# Designing an antibody Fv against a Variovorax thiol:disulfide interchange protein

Target: MLPSAFAQRRSDSVEGRFGKLDGMRFEQLPFQDAIKVVHGDGKRQIAVFSDPNCGHCKRVDKDLKALGNVTVHVFLYPVLGEDSSAKARNLWCGGRNRAAAWEAWIEKGAEPTSSAGGCDTSALQRNAALGRRLGIRGTPALVFGDGTFVPGAIPVRWIEQLLATGRS

Starting Fv, numbered sequentially along each chain: VH: QVQLVQSGAEVKKPGSSVKVSCKASGGSSISYLYEVSWVRQAPGQGLEWMGGIITIFDETNYAQKFQGRVTITADESTSTAYMELSSLRSEDTAVYYCARLDLSTSSFVWGQGTTVTVSS VL: DIQMTQSPSSVSTSVGDRVTITCRASQDIYFQLAWYQQKPGKAPKLLIYDADTLESGVPSRFSGSGSGTDFTLTISTLQPEDFATYYCQQNYDLLLTFGGGTKVDIK

Structure prediction before any mutation:
């Protein structure tokens, strides 16, 4: 069961009201298993566990592009059914530029296509295991550079605040 | 869906203060506010944002027009937000709404409004 | 502050007409715009969020479009219950702001 991000300390910082990654730092996330999308100078960091068919996931992705100056690590996490799983495989296996394939799908609905066999999809199995370890029960799930964990979509003006506090 | 219930109508003298409450409930005893805005509407006029509180950041923001006269607070243990407007004038006669953020739409659900009448 | 300029301020129209209301932001707010409907004596009601997404239960004759600075609310075939005042509102910035409103009246 995912701990509630809203367990109360009214005097706490933003980090105190949202939980933190349990048992690892942000820098220890397996970024080789994520699609890396860079906006602007890319200096701010976020990881997003995302289902390709999740409407709130698409919204978060568009918000992050609008904010800019952020590197987004997209951990494909298909939980909405077989179509999501197929899209995740096609996005992971669609060629050398996974970021472009992800953005084309999110922005234009360009159906991701895969080359025929030979693609290693073990990253998707590792993402599923990672999500279970982290208690991710739905998408999107957001992890900020300071380890702040948010189990859902939040307003763009809130994302900006969390990115500002998570700057290195 | 979360419902917002505001305190009742008030008649006030110029120079006094008014404090309006806004309680959230939604079929459970606990409804986190997350963000509450206060918006007023003078008779025959449009909607005017006064300020808001983001409880999760412990952050309050006010429109410049109201800075110094308005105080917005919240108590998440009772799921209640408050707006206090001081140094009332006849121009402050309006309906005062609270509006709570719905995370699924990033937009607001509104209370029923509280009429404040300022007259000598 | 982000100023929201809404036009027209009022429109006199008939049942069955197409109504178009515009909203202009003083800076790029991307798609961070909501449309509200308000009837006399009632609180505003959300119609459209994220510029173009209908709230649950809102009739399909309502539509929203636009991004960046220029936004439009359209009522394709006006019904008697649509006579109301409509407001746009940006939620991109921490300081929220509304358009001046558009009153849609029976001709």
């Amino acid at each position: 069961m995912l701990p509630s991000a809203f367990a109360q300390r009214r005097s706490d910082s933003v980090e105190g009201r949202f939980g933190k990654l349990d048992g690892m730092r942000f820098e220890q996330l397996p970024f080789q298993d994520a699609i890396k999308v860079v906006h602007g100078d890319g200096k701010r960091q976020i990881a997003v566990f995302s289902d390709p068919n999740c409407g709130h996931c698409k919204r978060v992705d568009k918000d992050l592009k609008a904010l800019g100056n952020v590197t987004v690590h997209v951990f494909l996490y298909p939980v909405l059914g077989e179509d999501s799983s197929a899209k995740a495989r096609n996005l992971w296996c669609g060629g050398r530029n996974r970021a472009a394939a992800w953005e084309a799908w999110i922005e234009k609905g360009a159906e991701p296509t895969s080359s025929a066999g030979g693609c290693d999809t073990s990253a998707l199995q590792r993402n599923a295991a990672l999500g279970r370890r982290l208690g991710i029960r739905g998408t999107p799930a957001l992890v900020f550079g300071d380890g702040t964990f948010v189990p859902g979509a939040i307003p763009v003006r809130w994302i900006e605040q969390l990115l500002a506090t998570g700057r290195s | 869906q979360v419902q917002l219930v505001q305190s009742g109508a008030e008649v006030k003298k110029p120079g006094s203060s008014v404090k309006v409450s806004c309680k959230a409930s939604g079929g459970s005893s606990i409804s986190y506010l997350y963000e509450v805005s206060w918006v007023r509407q003078a008779p025959g006029q449009g909607l005017e944002w006064m300020g808001g509180i983001i409880t999760i950041f412990d952050e309050t923001n006010y429109a410049q027009k109201f800075q110094g006269r308005v105080t917005i607070t919240a108590d998440e243990s009772t799921s209640t937000a408050y707006m206090e407007l001081s140094s009332l004038r006849s121009e402050d006669t309006a309906v005062y709404y609270c509006a709570r953020l719905d995370l699924s739409t990033s937009s607001f659900v509104w209370g029923q409004g509280t009429t404040v009448t300022v007259s000598s | 502050d982000i100023q929201m300029t809404q036009s027209p301020s009022s429109v006199s129209t008939s049942v069955g007409d197409r109504v178009t209301i515009t909203c202009r932001a003083s800076q790029d707010i991307y798609f961070q715009l909501a449309w509200y409907q308000q009837k006399p004596g009632k609180a505003p009601k959300l119609l459209i969020y994220d510029a173009d997404t209908l709230e649950s239960g809102v009739p399909s004759r309502f539509s929203g479009s636009g991004s960046g600075t220029d936004f439009t609310l359209t009522i394709s075939t006006l019904q008697p219950e649509d006579f109301a005042t409509y407001y746009c509102q940006q939620n991109y910035d921490l300081l929220l702001t509304f358009g001046g409103g558009t009153k849609v009246d029976i001709k």

All structures and outcomes here are model predictions, and experiments might show different effects on binding.

## Mutant 1

Problem: The starting Fv is the first template. What do VH Y34W/I56P/D58N and VL L96P do to it?

Solution: The calculation strongly disfavors them and finds no reliable pose. In the template, VH Tyr34 and Ile56 both rest against target Phe6 and Trp158, while VL Leu96 lies against target Arg157. The prolines may distort the loops supplying these contacts.

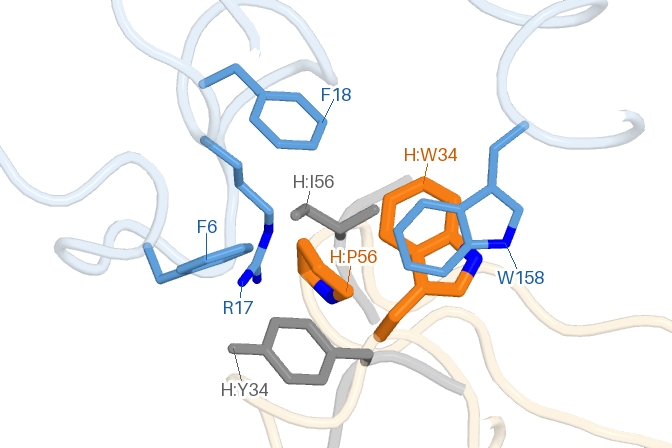
VH Y34W/I56P is overlaid on the template pose near target Phe6, Arg17, Phe18 and Trp158, with old side chains gray, new ones orange and target residues blue. The close-ups each come from a single predicted structure, whose polar contacts are dashed; the discussion ignores those that don't recur across predictions.

## Mutant 2

Problem: How does VL D50Y/D93N compare with the template?

Solution: It is a better predicted binder and becomes the template. VL Asp50 formed a salt bridge with target Arg59. Tyrosine instead lies against that arginine and hydrogen bonds to its backbone and to target Asp63. This dual role may outweigh the lost salt bridge and a few contacts lost elsewhere. VL residue 93 only grazes target Arg157 in either form.

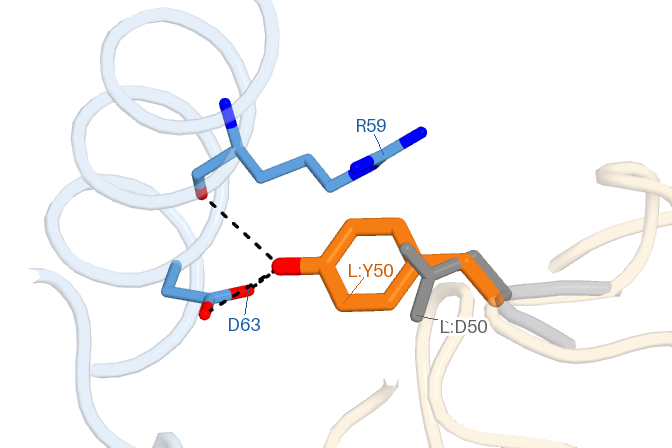
VL D50Y is shown with target Arg59 and Asp63.

## Mutant 3

Problem: What follows from VH L103K with VL Y50W/L94M?

Solution: The mutant is far less likely to bind, by the model, and its placement is uncertain. Lysine brings a charge where VH Leu103 covered target Pro155 and Trp158, and tryptophan lacks the hydroxyl of VL Tyr50. Either could matter, as could replacing VL Leu94 against target Arg157.

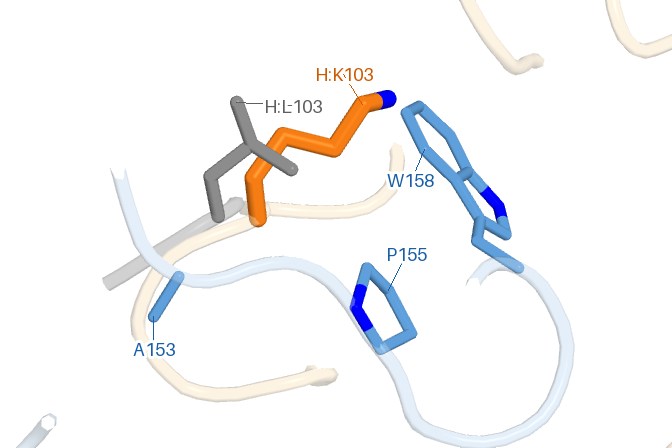
VH L103K is overlaid on the template pose near target Ala153, Pro155 and Trp158.

## Mutant 4

Problem: How does VL Y50L/N93G fare?

Solution: It comes out far behind in the prediction, without a dependable pose. Leucine's side chain cannot reproduce the hydrogen bonds from VL Tyr50 to target Arg59 and Asp63. Glycine may also loosen CDR-L3.

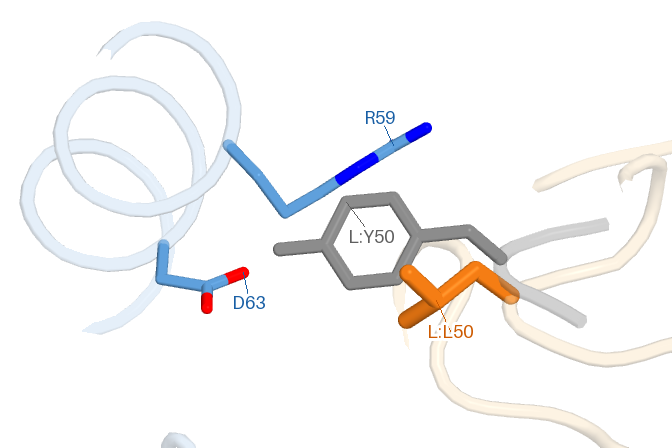
VL Y50L appears beside target Arg59 and Asp63.

## Mutant 5

Problem: What is the effect of VH E35Q/S104L with VL N91D/Y92L?

Solution: The set is predicted to be very damaging, and no clear complex emerges. VH Glu35 paired with target Arg157 and hydrogen bonded to target Trp158, and neutral glutamine cannot keep the salt bridge. VL Asn91 also had a backbone hydrogen bond with that arginine, while the other two positions made only glancing contact.

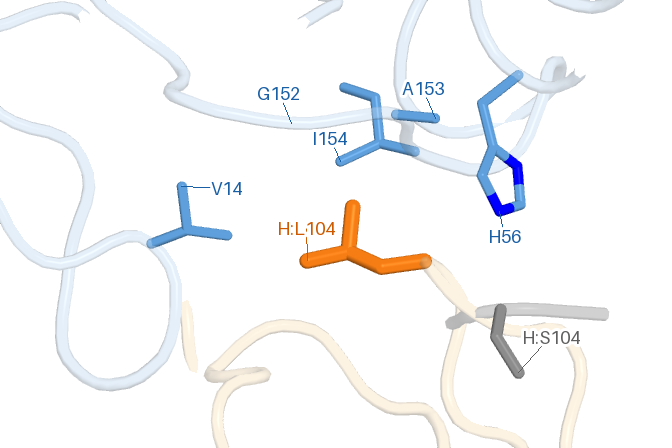
VH S104L is overlaid on the template pose near target His56, Ala153 and Ile154.

## Mutant 6

Problem: Where does VH I30F with VL Y50D stand?

Solution: This is a much poorer predicted binder, which the model cannot place reliably. Aspartate gives up the ring that VL Tyr50 laid against target Arg59. Yet the starting Fv docked with aspartate here, and VH Ile30 had no stable contact, so the contacts do not explain so large a loss.

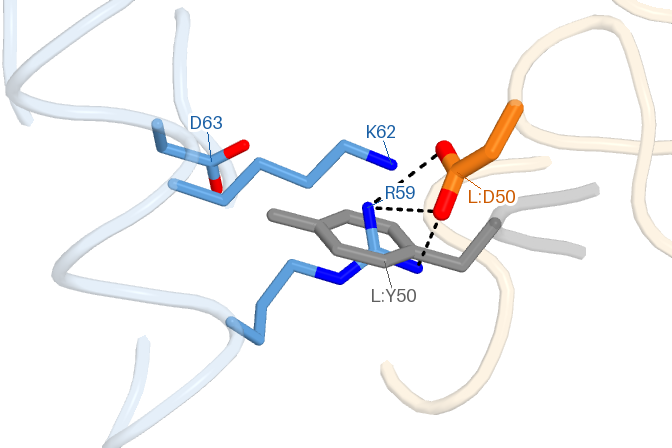
VL Y50D is drawn with target Arg59, Lys62 and Asp63.

## Mutant 7

Problem: What happens with VH Y34L/T60V and VL Y92K?

Solution: The calculation favors this mutant, which becomes the template. VH Leu34 rests on target Trp158 as tyrosine did, but the pose shifts and VH Leu103 leaves that ring. VH residue 60 stays clear of the target, and VL Lys92, like the tyrosine before it, only brushes the surface. The smaller leucine may allow a better fit, though no change is tested alone.

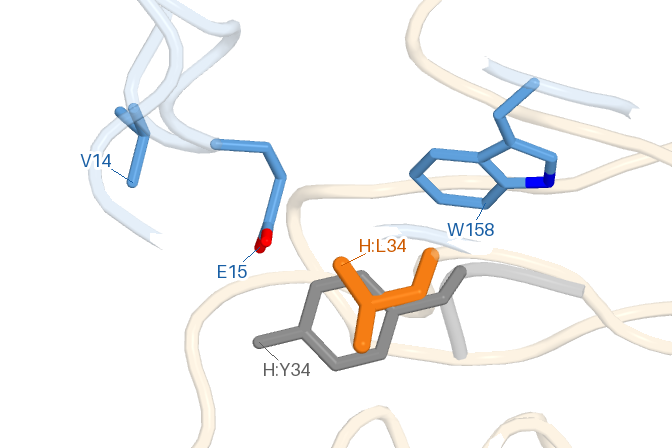
VH Y34L is shown with target Val14, Glu15 and Trp158.

## Mutant 8

Problem: How does the model judge VH I56G/L101G with VL Y30F?

Solution: Predicted binding is much poorer, with no trustworthy pose. Glycines remove the side chains of VH Ile56 and Leu101, which covered target Trp158 along with target Phe18 and Pro155, respectively. This probably costs more than removing the hydroxyl of VL Tyr30 beside target Ala66.

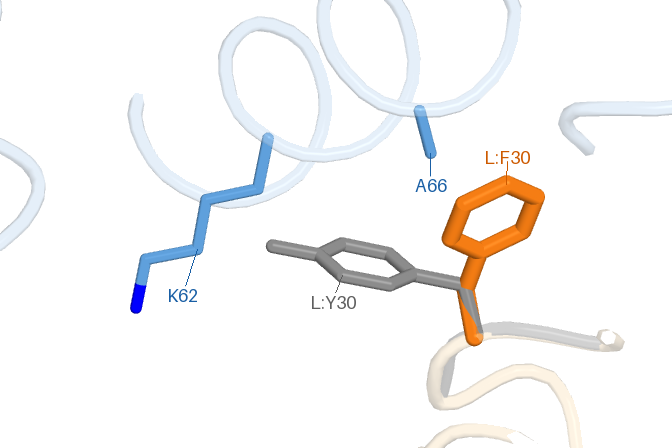
VL Y30F is overlaid on the template pose near target Lys62 and Ala66.

## Mutant 9

Problem: What do VH I56L/L101Q/S104T and VL L96F bring?

Solution: They are heavily disfavored by the calculation, leaving the pose unresolved. Glutamine puts a polar amide where VH Leu101 met the nonpolar faces of target Pro155 and Trp158. Phenylalanine at VL 96 may crowd target Arg157, and leucine at VH 56 alters the shape offered to target Phe18.

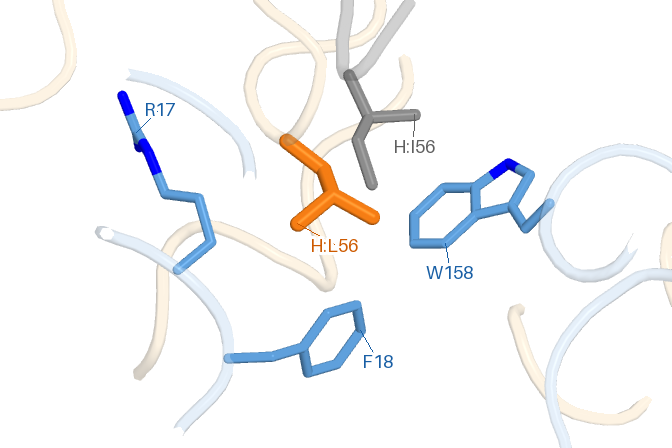
VH I56L appears with target Arg17, Phe18 and Trp158.

## Mutant 10

Problem: How does VH S106T with VL Y30K/L96F compare?

Solution: It falls far behind in the prediction and lacks a convincing pose. Lysine replaces the ring of VL Tyr30 on target Ala66 and could be repelled by nearby target Lys62. VL L96F again adds bulk at target Arg157, whereas VH Ser106 had only marginal contact to lose.

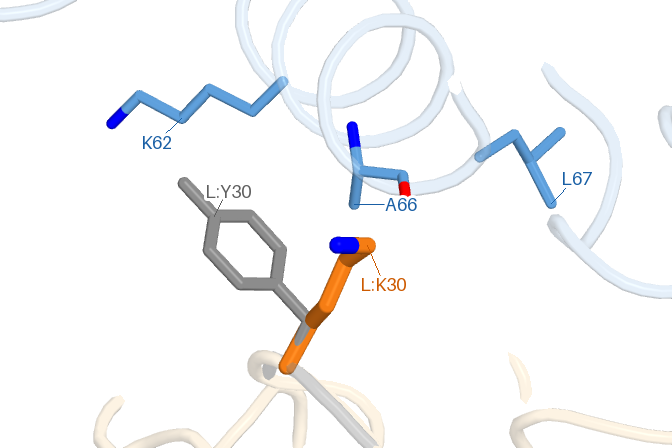
VL Y30K is overlaid on the template pose near target Lys62, Ala66 and Leu67.

## Mutant 11

Problem: What results from VH S31N/L34Y with VL Y50D?

Solution: By the model, this mutant is much less likely to bind. In a shifted pose, VL Asp50 regains the salt bridge with target Arg59 but gives up tyrosine's packing and its hydrogen bond to target Asp63. VH Tyr34 still meets target Trp158, and VH Asn31 makes no lasting contact. The two reversions together suggest that the template's VH Leu34, VL Tyr50 or both fit better.

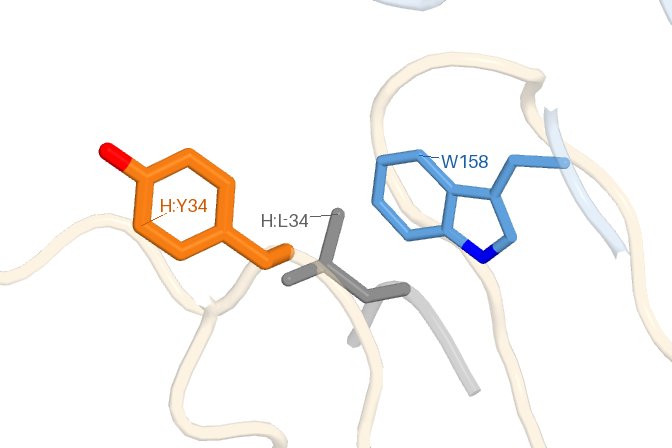
VH L34Y is drawn beside target Trp158.

## Mutant 12

Problem: What do VH I56M/L101Y and VL Y30L/N91H do?

Solution: They are predicted to be severely damaging, and no firm pose is found. Flexible methionine and bulky tyrosine replace VH Ile56 and Leu101 against target Trp158, perhaps spoiling a close fit. The VL changes also alter residues touching target Ala66 and Arg157.

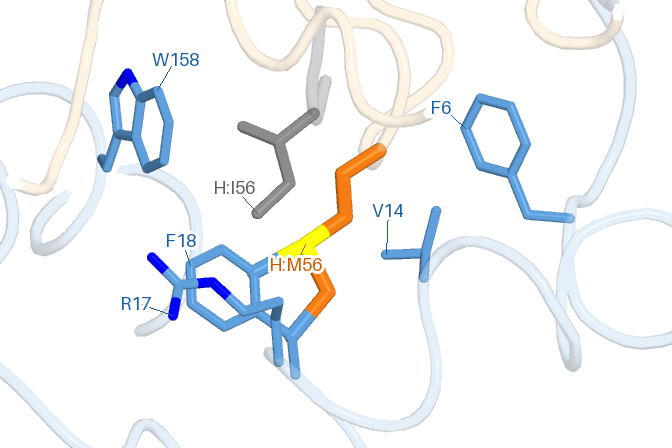
VH I56M is shown with target Arg17, Phe18 and Trp158.

## Mutant 13

Problem: How does VH I56N/F57M with VL Y30G/N91V perform?

Solution: It is a far poorer predicted binder, with no settled placement. VH Phe57 spanned target Trp158, Gln161 and Leu162, and VH Ile56 covered target Phe18. Losing the ring and making its neighbor polar probably weakens this hydrophobic patch, while glycine at VL 30 leaves no side chain for target Ala66.

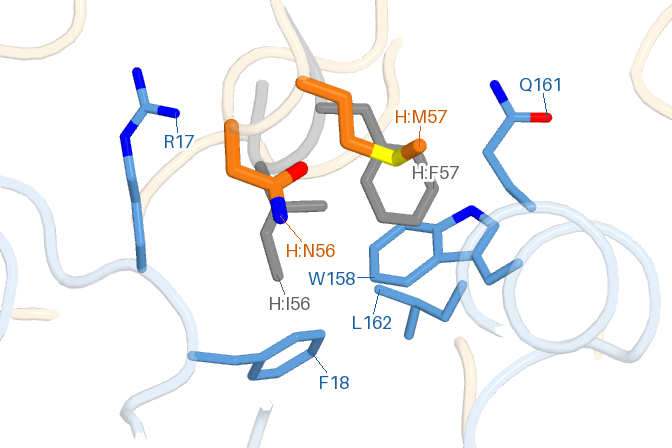
VH I56N/F57M is overlaid on the template pose near target Phe18, Trp158, Gln161 and Leu162.

## Mutant 14

Problem: What is the outcome of VH E35A/L101I?

Solution: The calculation strongly disfavors the pair and yields no credible pose. Alanine can form neither the salt bridge from VH Glu35 to target Arg157 nor its hydrogen bond to target Trp158. That is the likelier cause, although isoleucine's different branching could also disturb packing on target Pro155.

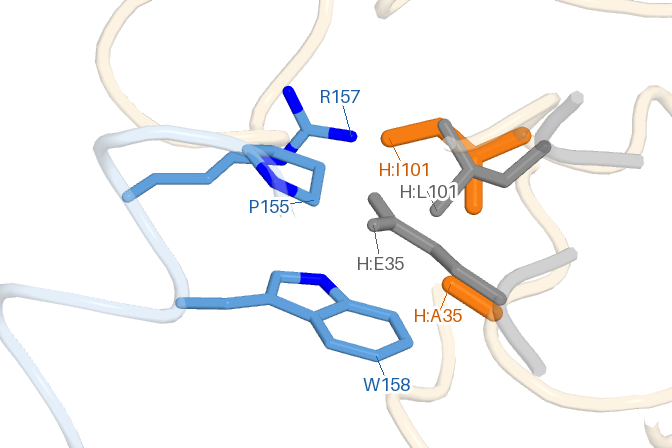
VH E35A/L101I is overlaid on the template pose near target Pro155, Arg157 and Trp158.

## Mutant 15

Problem: Where does VH L34F/L103I land?

Solution: It comes out behind in the prediction. VH Phe34 keeps the contact with target Trp158, but where VH Leu103 sat against target Ile154, isoleucine only skims that residue and target Ala153. Looser packing there, or the return of a ring at VH 34, may account for the decline.

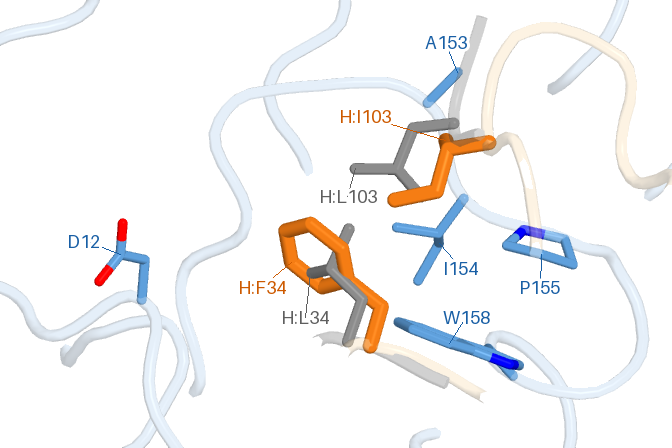
VH L34F/L103I is drawn with target Ala153, Ile154 and Trp158.

## Mutant 16

Problem: What comes of VH S31N with VL F31L/Y49E/N91L?

Solution: The set is predicted to be advantageous and gives the new template. At VL framework position 49, tyrosine had no stable contact, but glutamate forms a salt bridge with target Arg59. This plausibly restores the charge pairing once supplied by VL Asp50 while keeping VL Tyr50. Neither chain's residue 31 engages the target.

VL Leu91 loses asparagine's backbone hydrogen bond with target Arg157, and the shifted pose breaks the bond from VH Glu59 to target Gln161. In exchange, VH Leu103, VL Tyr50 and VL Leu94 gain packing against target Pro155, Asp63 and Gln161, respectively. The gain cannot be assigned to one change.

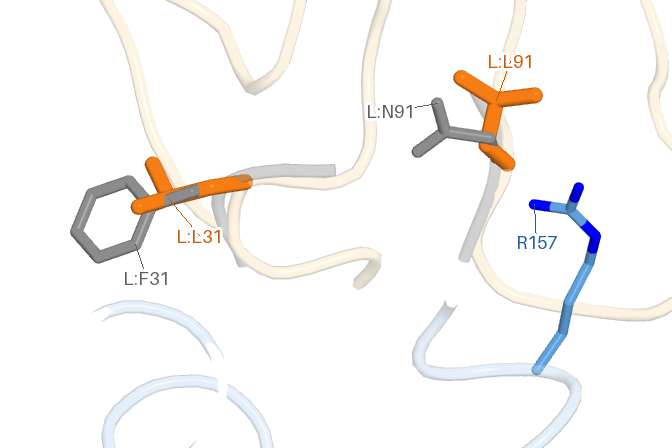
VL F31L/N91L is shown with target Arg157.

## Mutant 17

Problem: How do VH S29F/I56F/L101I and VL E49Y affect the template?

Solution: Binding becomes far less likely, by the model, and the pose is indeterminate. Tyrosine at VL 49 removes the salt bridge to target Arg59, but earlier templates docked without it. The VH changes therefore probably contribute, perhaps by reshaping positions 56 and 101 against target Trp158.

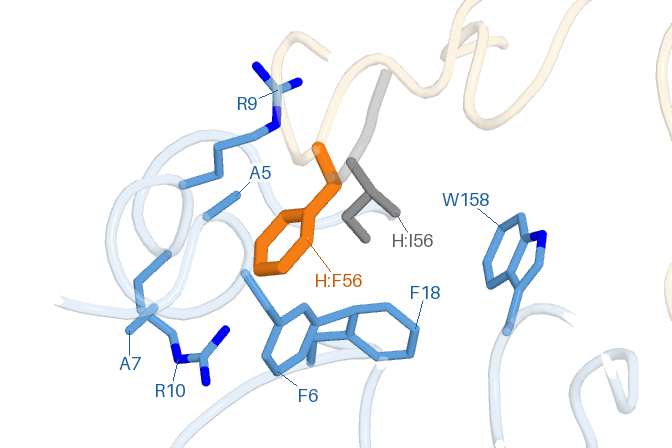
VH I56F is overlaid on the template pose near target Phe6, Phe18 and Trp158.

## The resulting design and what the target wants

Mutant 16 is the best design and a far better predicted binder than the starting Fv. It carries VH S31N/Y34L/T60V and VL F31L/Y49E/D50Y/N91L/Y92K/D93N.

Final Fv: VH: QVQLVQSGAEVKKPGSSVKVSCKASGGSSINYLLEVSWVRQAPGQGLEWMGGIITIFDEVNYAQKFQGRVTITADESTSTAYMELSSLRSEDTAVYYCARLDLSTSSFVWGQGTTVTVSS VL: DIQMTQSPSSVSTSVGDRVTITCRASQDIYLQLAWYQQKPGKAPKLLIEYADTLESGVPSRFSGSGSGTDFTLTISTLQPEDFATYYCQQLKNLLLTFGGGTKVDIK

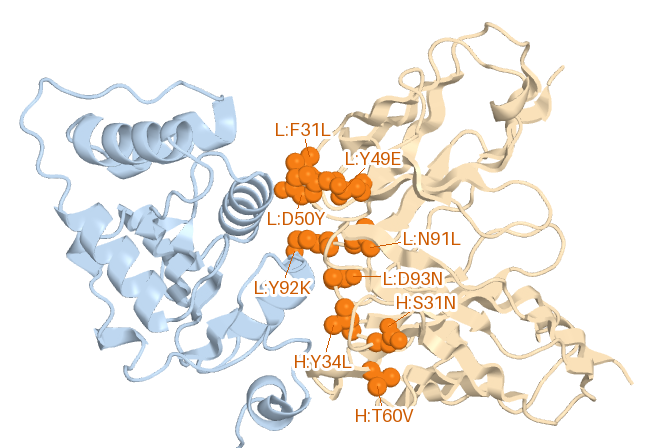
The whole complex shows the target in pale blue and the Fv in pale orange, with side chains that differ from the start as orange spheres.

The predictions favor nonpolar cover for target Trp158 and neighboring Phe18, Pro155 and Leu162, supplied by VH Leu34, Ile54, Ile56, Phe57, Leu101 and Leu103. They also favor an acidic partner for each of two target arginines: VH Glu35 for Arg157, which also contacts VL Leu94 and Leu96, and VL Glu49 for Arg59. On the target helix bearing Arg59, the preferred design lays VL Tyr30 against Lys62 and Ala66, while VL Tyr50 and Gln32 hydrogen bond to Asp63.

The calculations argue against neutralizing VH Glu35, replacing VL Tyr30 or Tyr50, enlarging VL Leu96, or altering VH Ile56 and Leu101, even conservatively. Each was tried only alongside other changes, so these cautions remain inferences.